User: The target is a carrier domain-containing protein from Streptomyces.

Target sequence: MEQAATGTEETTLTAVRDVVAPLWCEALQVPEVADADDFFALGGHSLAALHVMTTVEQTYQVELGGVRDIWENPTLGEFVAAVAALVTDPAE

Starting minibinder sequence: SNYIEDIIDFPFLLEAIEQLRRSLTEQDRRDIRRVLREIRRASRREFGRVVQKLFKLLKRIVRRLKNQ

Folding the sequences together gives this model.
Amino acid sequence: MEQAATGTEETTLTAVRDVVAPLWCEALQVPEVADADDFFALGGHSLAALHVMTTVEQTYQVELGGVRDIWENPTLGEFVAAVAALVTDPAE
Amino acid sequence: SNYIEDIIDFPFLLEAIEQLRRSLTEQDRRDIRRVLREIRRASRREFGRVVQKLFKLLKRIVRRLKNQ
């Protein structure tokens, strides 16, 4: 049985993943990425990371940096979670 | 962000500048050099703030280039 709070968080994570995963695929020139894939291990570089982050910032009207940037959250799962947390509580 | 996170970010920002090199305007180059001088002169207390200044400048440049 799905809990209301858990279901809302999973829906937000899924929605954010659906936006972010294609951005990673485009930046990394791969057909797909999994949650455990590391952006930089797959050949991502700092400019590609900035492109991903600025697109995410414009999409959700948030600011990424510090503990919520791609360098501190280099796997897809980590980065999606960091973005989702900011989308659900932008004051944090 | 805290000082350690700002130290970790700085080398990546320098790498991004090099990758942007051919796309930078003369004004971008002047702005980047000015902020890099601020970083080199920054006290320990100021370092995080000035690294974040560079981060915001590079994000602004990248956003401009996407719209071209």

Advisor: Every structure and outcome here is a model's prediction rather than an experimental result.

User: Is binding diminished by the binder mutation E5->K?

Advisor: Yes, predicted binding is diminished, so the starting design remains the current lead. E5, in helix 1, rests against target V67, whereas the lysine candidate cannot be placed with confidence. A positive charge may be unwelcome so near target R68.

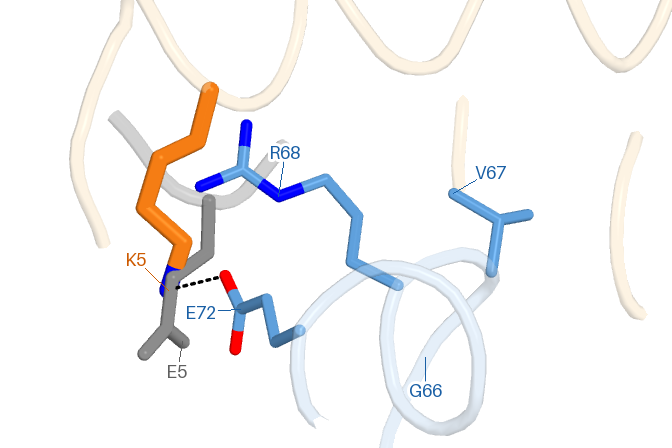
E5->K is shown with the old side chain in gray, the new one in orange, and target G66, V67, R68 and E72 in blue. Dashes in these pictures mark polar contacts in a single prediction; a bond that most other predictions lack is treated as absent in the text.

User: Is combining A16->Y, K56->G and K66->Y bad news for binding?

Advisor: Yes, very bad news in the prediction. In the current lead, A16 touches target S46, K56 forms a salt bridge with target E63, and K66 hydrogen-bonds to target H51, T54 and T55. The candidate has no reliable placement. Crowding and lost polar contacts are both plausible, but no mutation can be singled out.

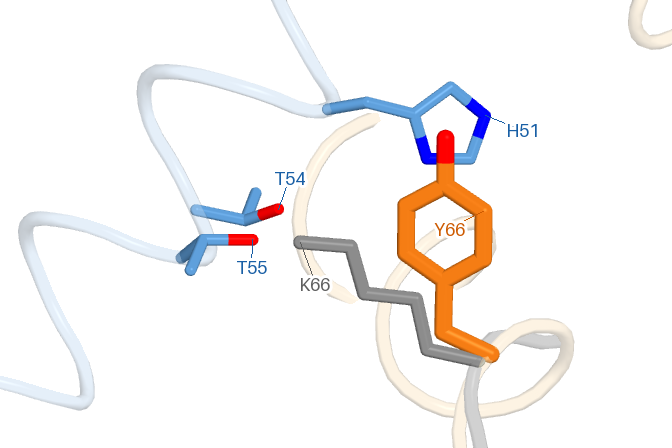
K66->Y is overlaid on the earlier design's pose beside target H51, T54 and T55.

User: Rate L20->A, K59->D and R63->M together: helps, hurts, or neutral?

Advisor: Hurts predicted binding badly. Binder L20 leans on target L47, while K59 and R63 in helix 3 both pair with target E57. No dependable complex emerges for the candidate, perhaps because it trims a hydrophobic contact and leaves E57 facing an acid in place of its positive partners.

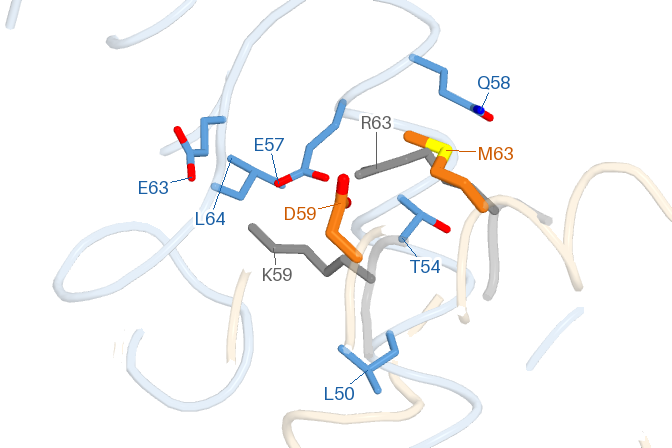
K59->D and R63->M are overlaid on the earlier pose near target T54, E57 and Q58.

User: What do L13->K, L20->I and F55->Y do to affinity?

Advisor: They sharply reduce predicted affinity. Binder L13 touches target W71, L20 meets target L47, and F55 nestles against target L50, M53 and W71. The candidate's position is uncertain, but adding a charge and a hydroxyl probably suits this greasy patch poorly.

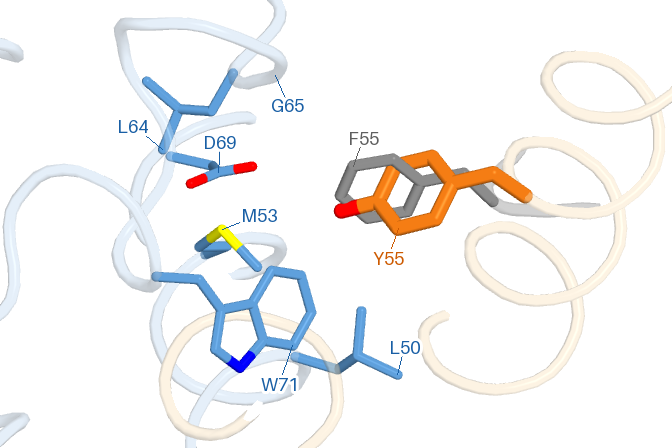
F55->Y is overlaid on the earlier pose among target L50, M53 and W71.

User: Do F12->W, K59->Y and K66->S make the binder stickier?

Advisor: No, it is modelled as far less sticky. F12 lies against target W71, K59 pairs with target E57, and K66 hydrogen-bonds to target H51, T54 and T55. Larger rings may not fit and serine may not reach, though without a trustworthy placement these remain guesses.

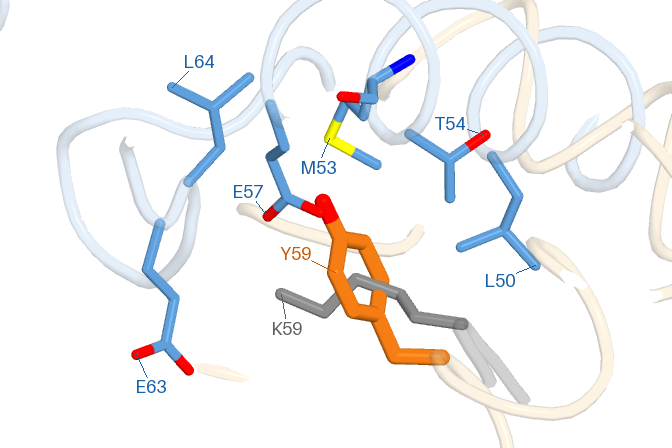
K59->Y is overlaid on the earlier pose near target T54, E57 and L64.

User: Is binding diminished with A16->S alone?

Advisor: Yes, predicted binding is greatly diminished. A16, in helix 1, sits against target S46, and with serine the model finds no convincing arrangement. The spot is close to target L47 and L50, so the added hydroxyl may lose its water without gaining a good hydrogen-bond partner.

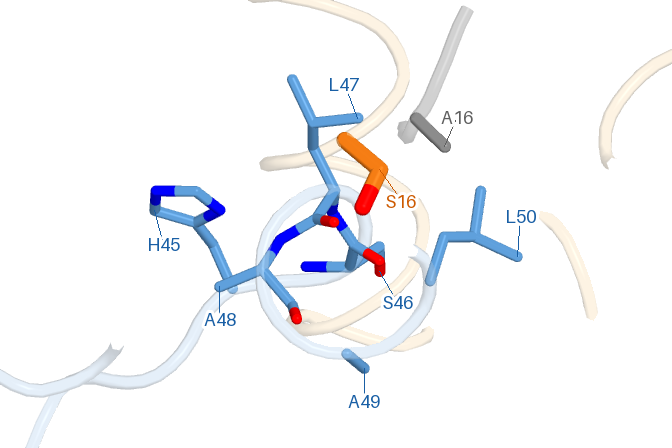
A16->S is overlaid on the earlier pose beside target S46, L47 and L50.

User: Is R22->G bad news for binding?

Advisor: No, it is predicted to be neither good nor bad, and it is not kept. Neither side chain at this helix 1 position holds a lasting contact with the target. Contacts shift elsewhere, with binder F12 gaining target S46 and V67 and binder F55 losing target W71, to little apparent net effect.

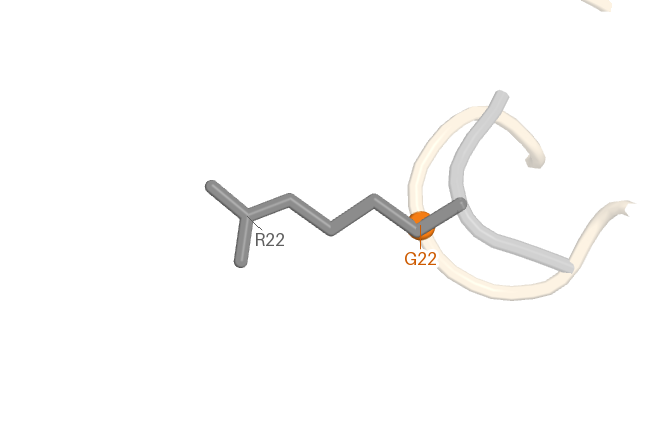
R22->G is shown with no target residue close enough to draw.

User: Rate D9->S: helps, hurts, or neutral?

Advisor: Helps predicted binding, and this candidate becomes the current lead. D9, in helix 1, holds a negative charge near the target's acidic D69 and E72. The neutral serine only grazes target W71, so the gain probably comes from relieving repulsion. Binder F55 also picks up a contact with target G65.

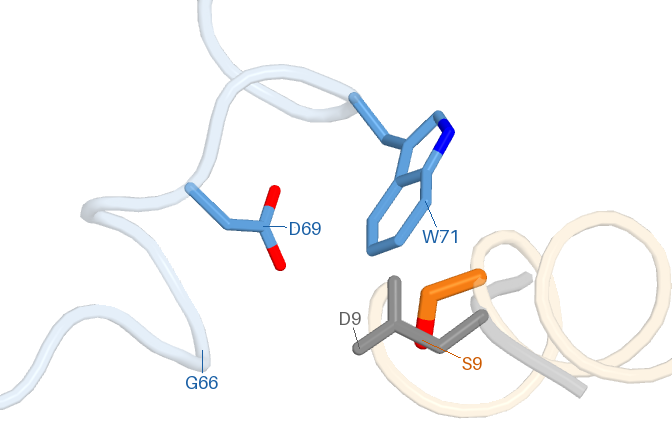
D9->S is shown with target G66, D69 and W71.

User: What do N2->S, R22->G and K66->I do to affinity?

Advisor: They reduce computed affinity. Binder positions 2 and 22 make no stable target contact before or after. Near the end of helix 3, I66 still touches target H51 and T54 but cannot make lysine's hydrogen bonds. That loss is a likely cause, especially as R22->G alone looks neutral, but it is not isolated.

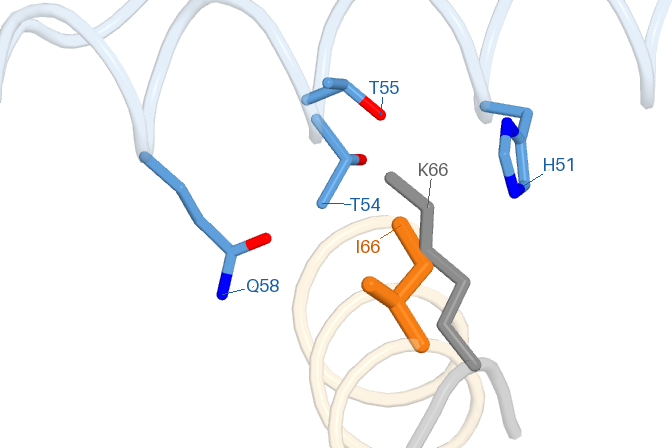
K66->I is shown with target H51, T54, T55 and Q58.

User: Does K66->Q make the binder stickier?

Advisor: Yes, it is predicted to be stickier, and the mutation joins D9->S in the current lead. Glutamine keeps the hydrogen bonds to target T54, T55 and the H51 backbone, and adds one to the H51 side chain. Its amide can both donate and accept, which may suit this polar patch better than lysine, a donor only.

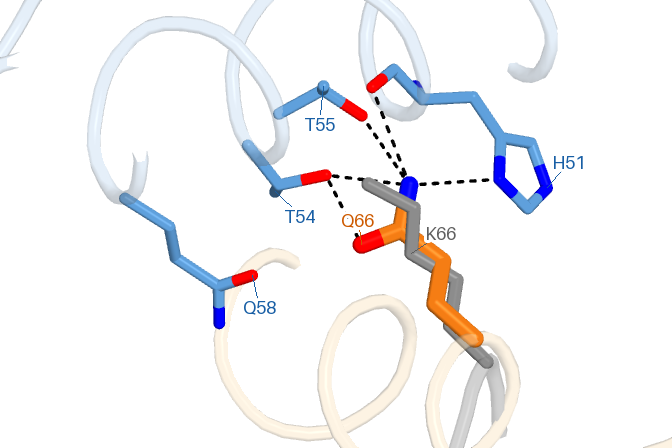
K66->Q is shown with target H51, T54, T55 and Q58.

User: Is binding diminished in the candidate with A16->V, S23->E and Q52->E?

Advisor: No, predicted binding is enhanced, and all three enter the current lead. Where alanine touches only target S46, V16 also reaches L47 and L50, although binder F12 loses its backbone hydrogen bond to S46. Binder positions 23 and 52 have no persistent target contact in either form. Better hydrophobic filling by valine is plausible, but the glutamates may contribute too.

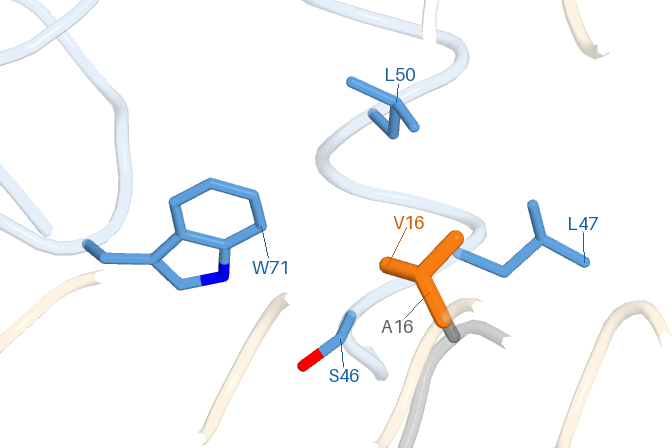
A16->V is shown with target S46, L47, L50 and W71.

User: Is combining G48->R, V51->I and K56->H bad news for binding?

Advisor: Yes, the prediction is bad news. All three lie in helix 3, where positions 48 and 51 do not consistently touch the target before or after. K56's salt bridge with target E63 gives way to a faint contact from the shorter, mostly uncharged histidine. That could matter, but the effects cannot be separated here.

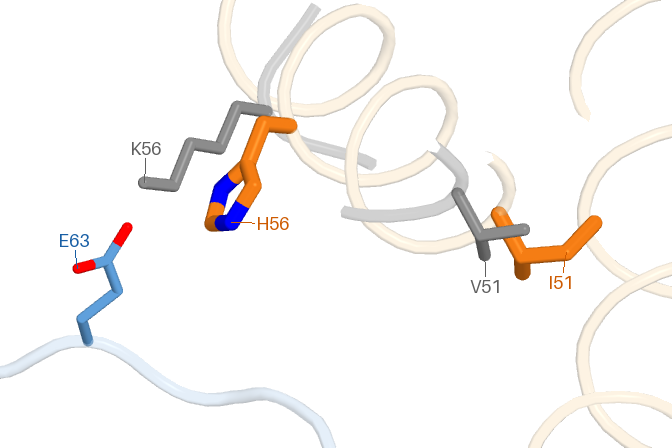
K56->H and V51->I are shown with target E63.

User: Rate V62->F: helps, hurts, or neutral?

Advisor: Hurts, with a large drop in predicted binding. V62, in helix 3, fits against target L50, H51 and T54, and the phenylalanine candidate has no well-defined placement. The ring is probably too large for the space between the binder and target helices.

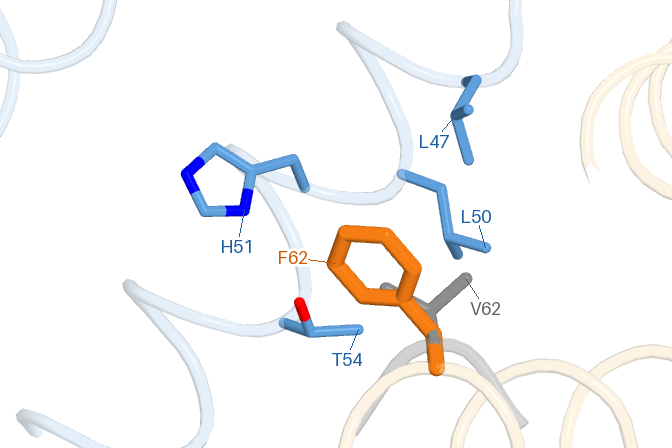
V62->F is shown with target L47, L50, H51 and T54.

User: What do R22->D, V51->I and K56->H do to affinity?

Advisor: They lower the expected affinity. Binder positions 22 and 51 still lack steady target contacts, and H56 again only brushes target E63. Elsewhere, binder E5 gains a salt bridge with target R68, while I8 and L13 lose target E72 and W71, respectively. The recurrence of V51->I with K56->H casts suspicion on that pair without distinguishing between them.

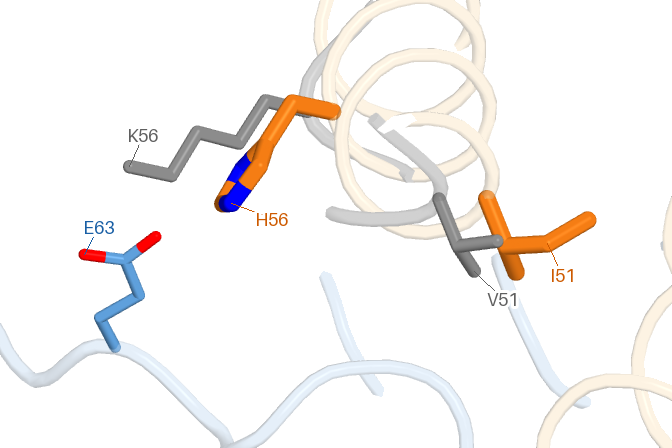
K56->H and V51->I are shown in this candidate with target E63.

User: Does E15->Q make the binder stickier?

Advisor: No, it is computed to be much less sticky. Both side chains hydrogen-bond from helix 1 to target S46, so the local contact does not explain the drop. A charged acceptor may make the stronger bond. There are also shifts elsewhere: binder L13 loses target W71, and binder E5 approaches the like-charged target E72.

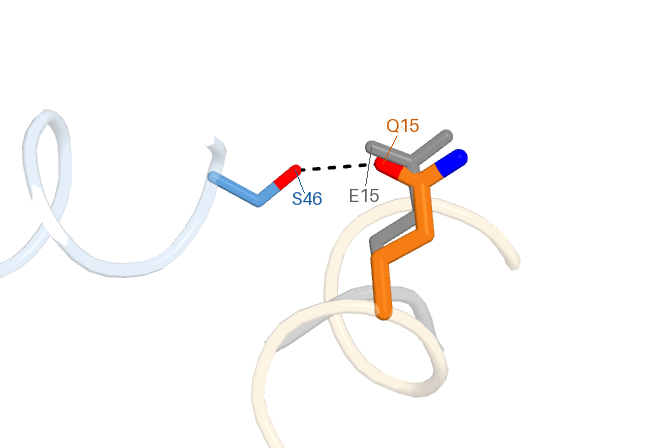
E15->Q is shown with target S46.

User: Is binding diminished with V51->I alone?

Advisor: Yes, predicted binding is diminished. Neither residue makes a lasting target contact, yet binder I8, L13 and F55 lose their respective contacts with target E72, W71 and M53. The extra bulk may alter how the binder's helices sit together. Since this mutation hurts by itself, the candidates that combine it with K56->H do not establish that histidine is harmful.

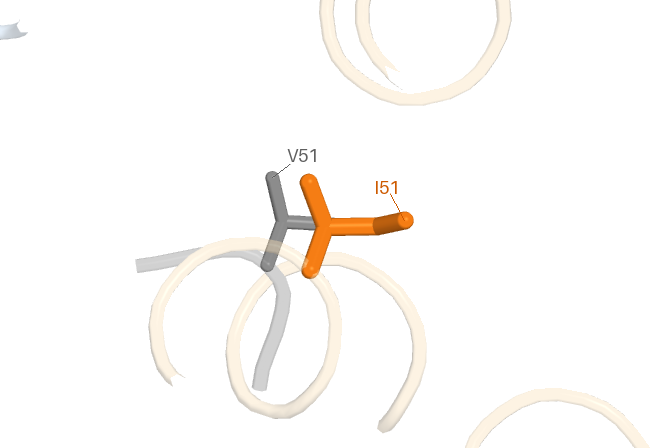
V51->I is shown with no target residue close enough to draw.

User: Which design is best overall?

Advisor: The current lead, carrying D9->S, A16->V, S23->E, Q52->E and K66->Q. Its predicted binding is far better than the starting design's, and its interface is modelled with confidence.

Final sequence: SNYIEDIISFPFLLEVIEQLRRELTEQDRRDIRRVLREIRRASRREFGRVVEKLFKLLKRIVRRLQNQ

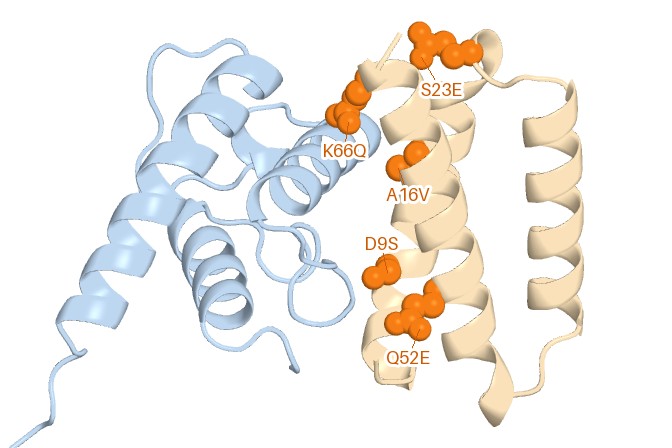
The final complex is shown with the target in pale blue, the binder in pale orange, and side chains that differ from the start as orange spheres.

User: What does this target want from a binder?

Advisor: The predictions favor a hydrophobic center, with binder F12, L13, V16, L20, F55 and V62 covering target L47, L50, M53 and W71. Compact nonpolar side chains appear to suit positions 16 and 62.

Around that center, they favor matched polar partners. Binder K59 and R63 pair with target E57, and K56 with target E63, though none is tested alone. Binder E15 hydrogen-bonds to target S46, Q19 to target H45 and the L47 backbone, and Q66 to target H51, T54 and T55. Position 9 does better with neutral serine, which hydrogen-bonds to target D69 in the final model.

On the binder, the predictions argue against aspartate at 9, lysine at 5, glutamine at 15, serine at 16 and a bulky ring at 62. They also favor valine over isoleucine at 51, even though that position has no steady contact with the target.